Interviewer: The target is a lipoate--protein ligase from Thermoprotei, possibly just one domain of it: MKVVVGEVKAQKGVIRTKIACMNKEWRIEFTGDFMVYPEEIVFQLEEELGGSPMTLDYYILKIQTILSKAELFGCTVDDFVSSFQKAFSEASRVCLEY

The starting minibinder is: PRYPFHYGDEEELTDDIKEALEELKKLFKEKNFILEVVKEPETGRVFIYISKIGESENPKEEYEEMYDILLEALQKVKNQ

Computed backbone of the complex, before any changes:
Amino acid sequence: MKVVVGEVKAQKGVIRTKIACMNKEWRIEFTGDFMVYPEEIVFQLEEELGGSPMTLDYYILKIQTILSKAELFGCTVDDFVSSFQKAFSEASRVCLEY
Amino acid sequence: PRYPFHYGDEEELTDDIKEALEELKKLFKEKNFILEVVKEPETGRVFIYISKIGESENPKEEYEEMYDILLEALQKVKNQ
């Protein structure tokens, strides 16, 4: 199992994306100091991003669509997208399976 | 209702962090907030929740009050 991390500083905290991969299965977690209301939206996002790896455009659209249902305080949807893009770039390099 | 403001994992709870969280709980309690530290048993992830004691009005006002309390705590550290 490989784990990669992408991190950005939002206005009021840090947003970190962790991508764990094994056997062409990705698990995405968001960690850090951020407030998203209601809290269930972050967990729904994690659940919907997990699974077989997809294109970057797919993930960006999912992040934008799901977080549009929430209120963000001290951070933006772009902060989450940027954090994910950094992790995705690393995951694309280290999580390749033949 | 309660609002998470920290999404962590198990490795982030050192003894120093636990002591700092106990001090934050006291500071928040003085301001009529409850700070809860919750460990999810299946993942081992640690979350920190904040809720205002009494009637909940809206998340933006609670966020702004919570943030002011955190800034006060940080200023004490900077001034030492």

Designer: All structures and all gains or losses in binding here are computational predictions, unconfirmed by measurement.

Interviewer: The first trial mutates the binder with H6Q and Y63W. What happens?

Designer: Predicted binding is much weaker. H6, on the binder's first strand, hydrogen-bonds to the target's D33 and G32 backbone, while Y63, on its second helix, packs against target M35 and F73. The variant has no reliable placement, and either the altered hydrogen bonding or the bulkier ring could be responsible.

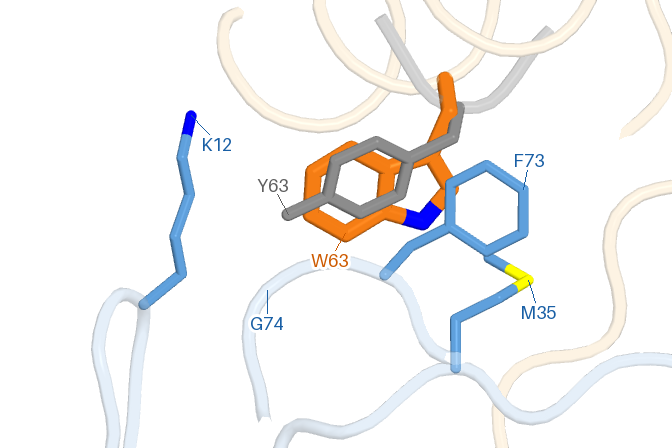
Y63W near target K12, M35, F73 and G74, with the old side chain gray, the new one orange and target residues blue. Here and below, any dashes link polar atoms that lie close in one sampled model; the description keeps to bonds found in a majority of the models.

Interviewer: What about Y7I, on the first strand?

Designer: It greatly reduces predicted binding. Y7 rests against target T31, F34, V42 and F43, and its backbone pairs with G32. With isoleucine, the docking is uncertain. A shorter, branched side chain may not span this largely hydrophobic patch.

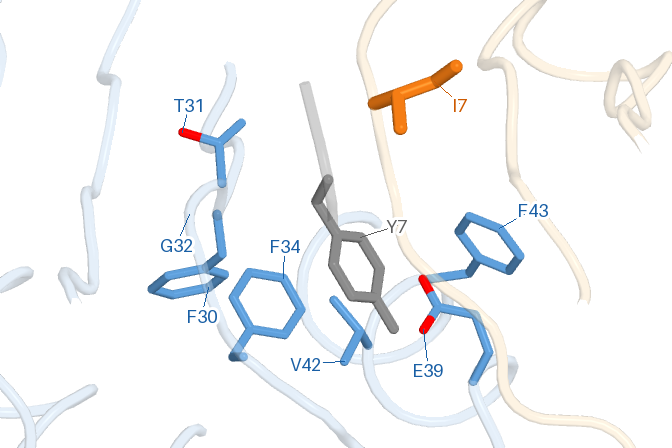
Y7I beside target T31, G32, F34, V42 and F43.

Interviewer: And Y7S?

Designer: Predicted binding again falls sharply, with no trustworthy pose. Serine keeps a hydroxyl but lacks the ring, which suggests that the starting design relies on tyrosine's broad packing surface.

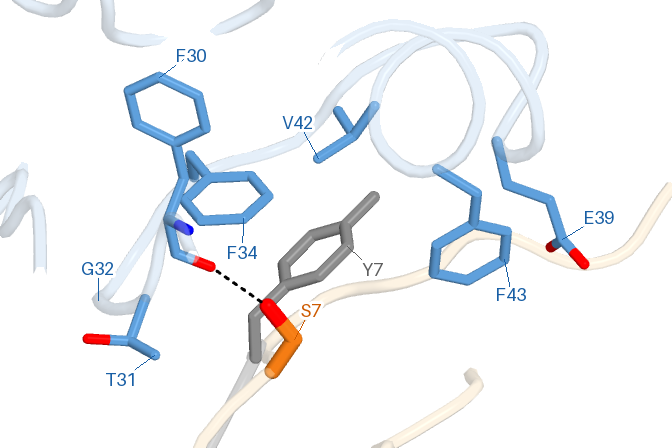
Y7S with target T31, G32, F34, V42 and F43.

Interviewer: What does D9A do, further along that strand?

Designer: Predicted binding is weaker. D9 forms a salt bridge with target K18, which uncharged alanine cannot make. That is a plausible cause, though the new complex is too uncertain to confirm it.

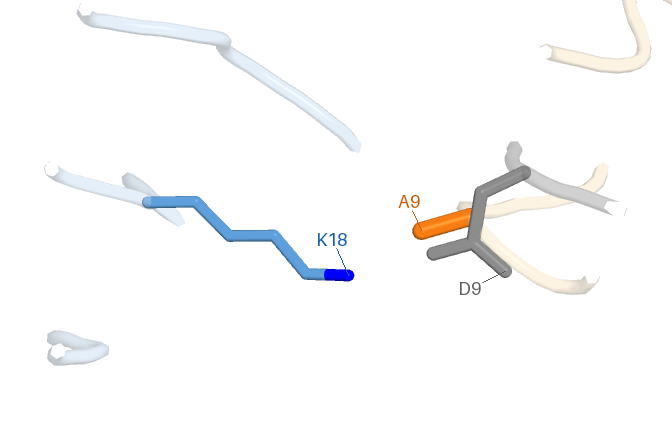
D9A next to target K18.

Interviewer: How do Y3I, H6R and Y7N fare together?

Designer: They reduce predicted binding and leave the pose unresolved. They replace the ring lying on target M35 and Y37, the histidine bonded to G32 and D33, and the ring covering F34, V42 and F43. Arginine could in principle pair with D33, but its effect can't be separated from the others.

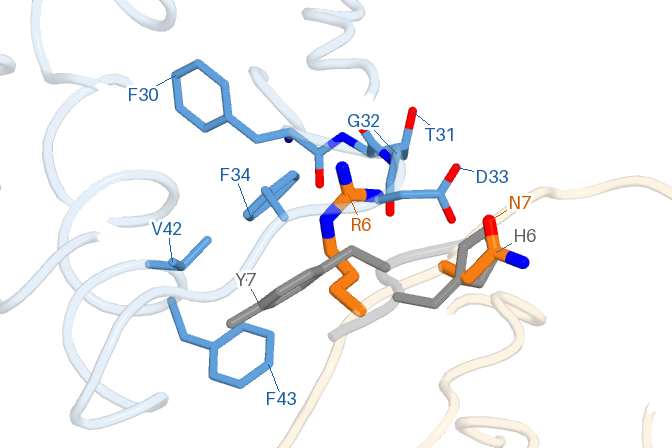
H6R and Y7N laid onto the earlier design's pose, near target G32, D33, F34, V42 and F43.

Interviewer: Next come H6P, T43S and E64I.

Designer: Predicted binding is much stronger, making this the best design so far. P6 gives up histidine's side-chain hydrogen bonds but packs on target F34 and pairs with the G32 backbone, necessarily through its carbonyl. On the second helix, I64 touches target F73, where E64 had no lasting contact. The binder's loop position 43 has no stable target contact before or after.

The binder also shifts. Its R2 meets target E39, Y3 reaches F73, and P4 pairs with the V36 backbone, while Y7 lets go of G32, F34 and V42. This new alignment of the strand may explain the gain, but no single mutation can be credited.

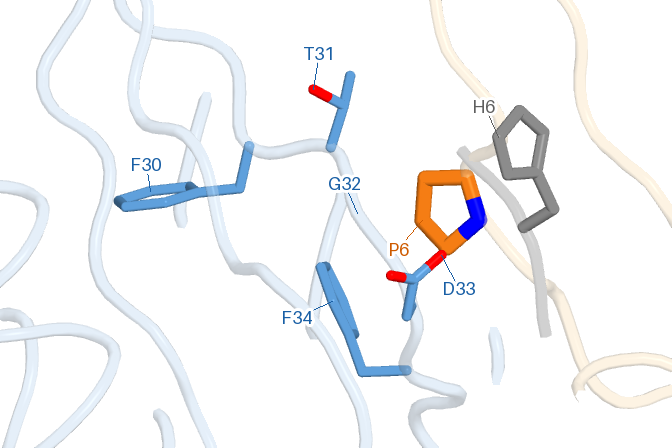
H6P beside target T31, G32, D33 and F34.

Interviewer: On that new design, what about F5Q, F47Y and Y67L?

Designer: The result is far weaker predicted binding, without a dependable pose. F5 lies on target G32, D33 and M35, and F47, on the binder's third strand, meets F43. Y67, on the second helix, covers D33, F34, M35, F73 and G74 and hydrogen-bonds to the D33 backbone. Leucine cannot supply that side-chain bond, though any of these mutations may contribute.

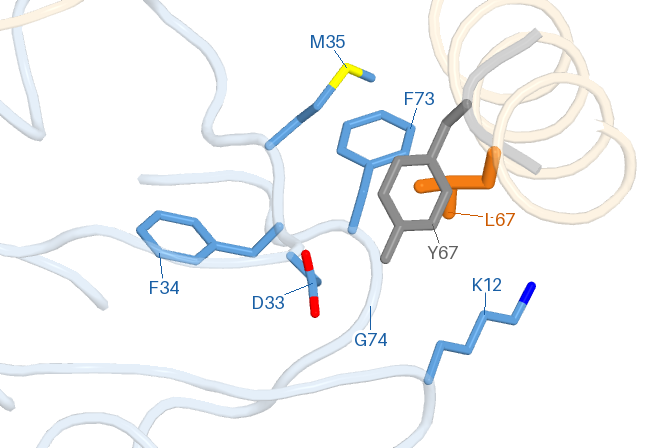
Y67L laid onto the earlier design's pose, near target D33, F34, M35, F73 and G74.

Interviewer: And R45Y with F47R, both on the third strand?

Designer: Predicted binding is greatly reduced, and the binder's placement is unclear. R45 forms salt bridges with target E29 and E46 and hydrogen-bonds to the F30 backbone, while F47 packs on F43. The pair takes a positive charge from an acidic site and puts one by a hydrophobic ring, probably a poor exchange.

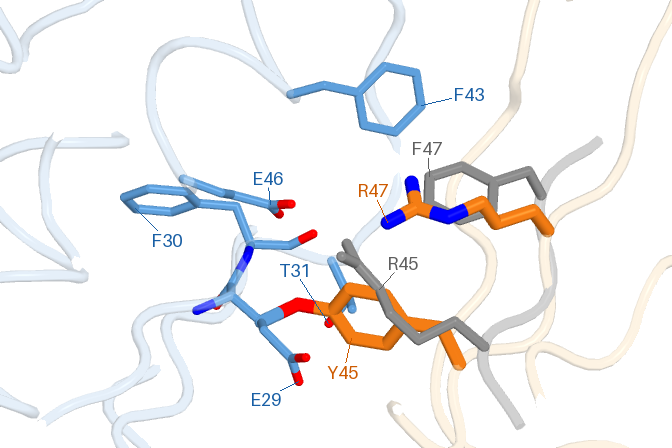
R45Y and F47R facing target E29, F30, F43 and E46.

Interviewer: What does P1A do at the binder's tip?

Designer: It makes predicted binding much weaker. P1 packs on target Y37, which alanine only grazes. The backbone bond from binder P4 to target V36 goes too, as does binder F5's contact with G32. The strand may sit less well, although binder D9 also escapes a like-charge encounter with target E29.

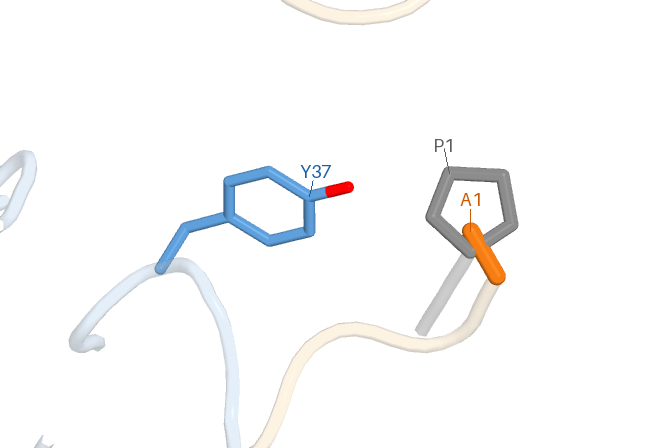
P1A beside target Y37.

Interviewer: What about P1G with P4I?

Designer: Predicted binding is improved, and both mutations carry forward. G1 only brushes target residues Y37 through E40, so firm packing there is evidently dispensable in this combination. I4, on the first strand, keeps proline's backbone bond to V36 and packing on V36 and E39, and also reaches F43.

Binder R2 gains backbone hydrogen bonds with target E39, and Y67 gains one to the F34 backbone, while F5 loses its packing. Added hydrophobic contact and a more flexible tip could both help.

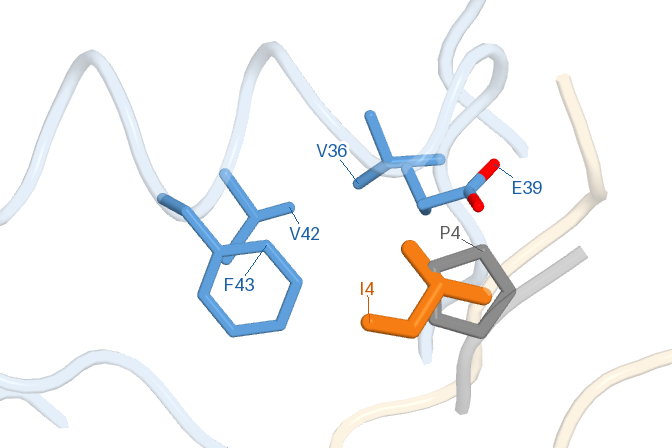
P4I among target V36, E39, V42 and F43.

Interviewer: Now R2Y, I4L and Y7L?

Designer: Predicted binding drops steeply, and no convincing pose emerges. R2, just before the first strand, has a salt bridge to target E39 that tyrosine cannot replace. I4 packs on V36, E39 and F43, while Y7 by now only skims R16, T31 and G32. The lost charge is a suspect, but it isn't isolated.

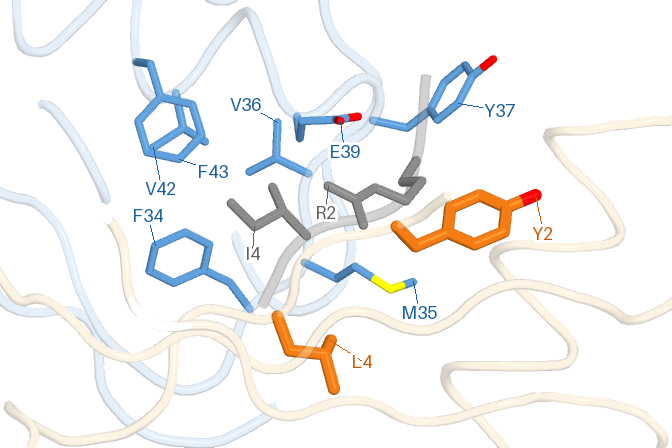
I4L and R2Y laid onto the earlier design's pose, near target V36, Y37, E39 and F43.

Interviewer: And I4L alone?

Designer: Predicted binding is essentially unchanged. Leucine keeps the same backbone bond and packing on target V36, E39 and F43, so either side chain seems to fit. That points to R2Y, Y7L or the combination in the previous trial. The best design so far keeps I4.

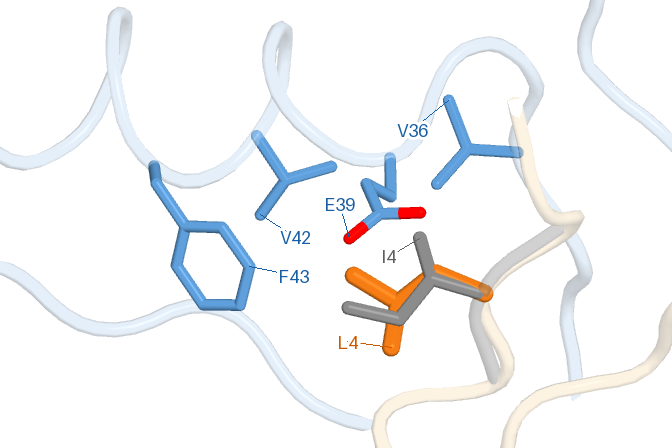
I4L with target V36, E39, V42 and F43.

Interviewer: How about I4A with P6N?

Designer: Together they give much weaker predicted binding and an uncertain complex. Alanine is probably too short to reach target F43, and asparagine replaces the rigid ring against F34 with a flexible polar group. Either could loosen the strand.

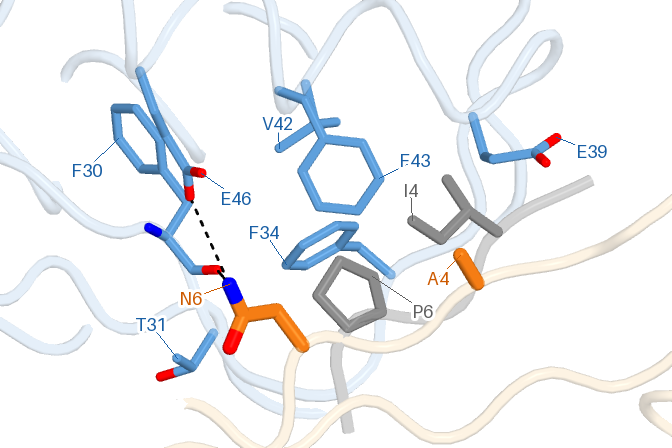
I4A and P6N near target T31, F34, E39, V42 and F43.

Interviewer: What comes of D9E, Y49I and D68Q?

Designer: Predicted binding is far weaker, with no reliable docking. D9E lengthens the acid paired with target K18. Y49I removes a third-strand ring resting on E39, and D68Q neutralizes the second helix's salt-bridge partner for K12. Their effects can't be told apart.

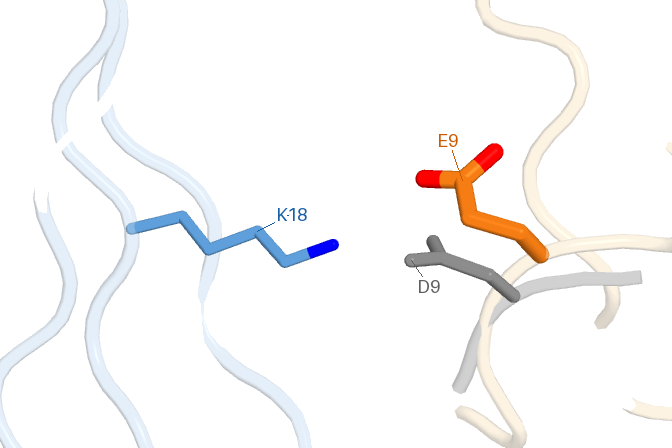
D9E laid onto the earlier design's pose, beside target K18.

Interviewer: And I64E, which restores the starting residue?

Designer: Predicted binding is stronger, so this becomes the best design so far. Glutamate still packs on target F73, presumably through its carbon chain. Binder Y3 gains a hydrogen bond to target E71, F5 touches D33 again and I50 meets M35, while Y67 loses its bond to the F34 backbone. The gain may come from these adjustments, since the contact at position 64 doesn't explain it.

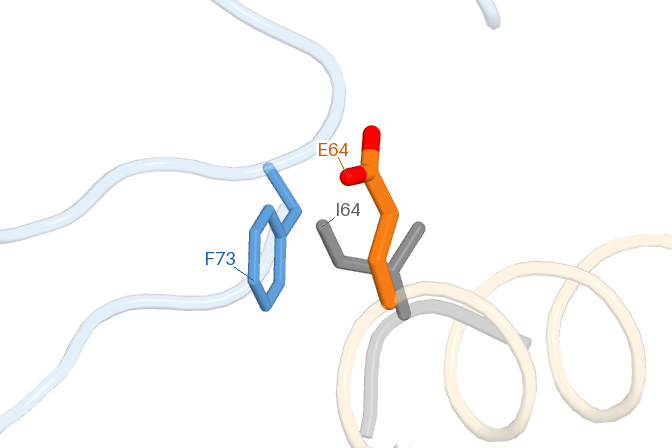
I64E against target F73.

Interviewer: From there, what about P6V, D68Q and L71D?

Designer: Predicted binding is sharply reduced. V6 packs on target T31 and F34 but lacks proline's backbone bond to G32. On the second helix, Q68 loses the salt bridge to K12, and D71 loses leucine's packing on K12 and D33, perhaps repelled by that aspartate. Binder Y3 also loses its bond to target E71, I4 its contact with V42, and R45 its salt bridge to E29. The cost may be shared among these sites.

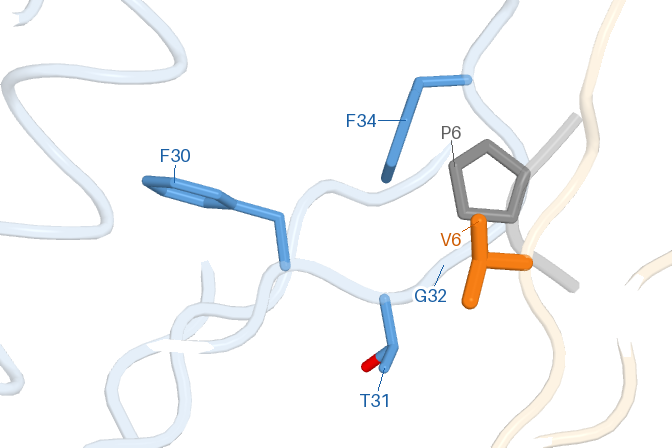
P6V near target T31, G32 and F34.

Interviewer: How do R45N, I50V and L71Q do?

Designer: They weaken predicted binding greatly and leave the pose in doubt. Asparagine lacks arginine's charge and reach toward target E29 and E46. Valine shortens the third-strand side chain touching M35, and glutamine puts a polar group where leucine packs on K12 and D33. Each is a plausible cost.

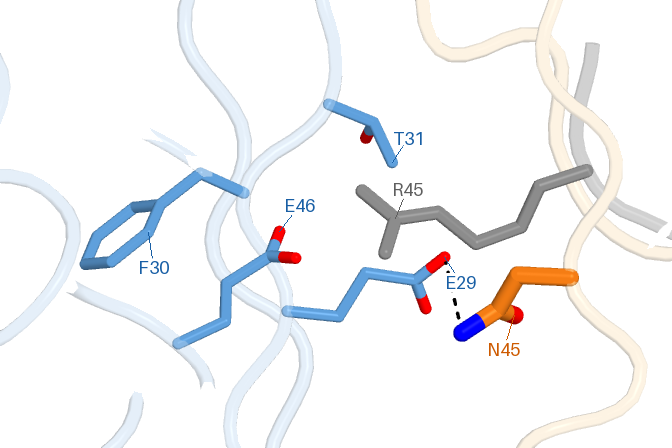
R45N facing target E29, F30, T31 and E46.

Interviewer: And Y3G, P59I and K78R?

Designer: Predicted binding is improved, and all three are kept. Y3 packed on target M35, Y37 and F73 and hydrogen-bonded to E71, whereas glycine makes only glancing contact. On the second helix, I59 packs on Y37, where proline had no steady contact, and R78 keeps lysine's salt bridge to D33. Binder Y63 gains packing on target M35 and Y37, and P6 on T31. Removing the ring may let the helix cover that surface, though the mutations aren't tested separately.

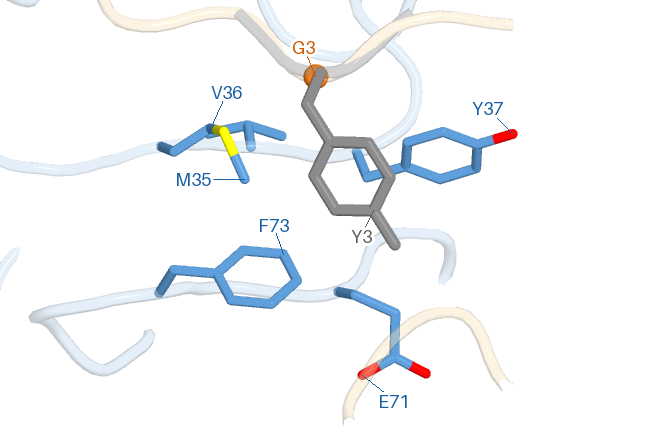
Y3G near target M35, V36, Y37, E71 and F73.

Interviewer: Which design is best overall?

Designer: That last one, with a confidently modelled interface and much stronger predicted binding than the start. It carries P1G, Y3G, P4I, H6P, T43S, P59I and K78R: GRGIFPYGDEEELTDDIKEALEELKKLFKEKNFILEVVKEPESGRVFIYISKIGESENIKEEYEEMYDILLEALQKVRNQ

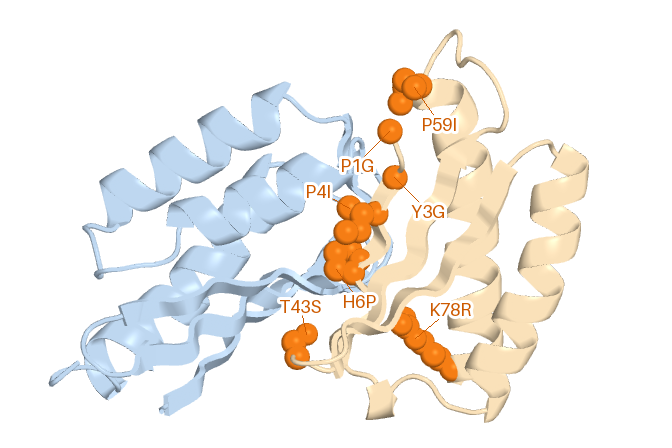
The final complex, with the target pale blue, the binder pale orange and side chains that differ from the start as orange spheres.

Interviewer: What does this target want from a binder?

Designer: The predictions favor backbone pairing from binder positions 2, 4 and 6 to target E39, V36 and G32. Position 4 suits isoleucine or leucine against target V36 and F43, and position 6 suits proline against F34, with binder F5 alongside.

They also favor hydrophobic cover. Binder I50, I59, Y63 and Y67 spread over target M35, Y37 and F73, with Y67 also hydrogen-bonding to the D33 backbone. Binder F47 meets target F43, and L71 rests on K12 and D33. Around these sit complementary charges: binder R2 with target E39, R45 with E29 and E46, R78 with D33, and D68 with K12.

The predictions argue against removing those charges, shrinking position 4 or making the packing residues polar, although most of that evidence comes from combined mutations. Alanine at position 1 and loss of Y7 in the starting pose are each costly alone. More hydrophobic bulk isn't always favored, since glutamate outperforms isoleucine at position 64, and glycine suits position 3 in a design whose helix covers the same patch.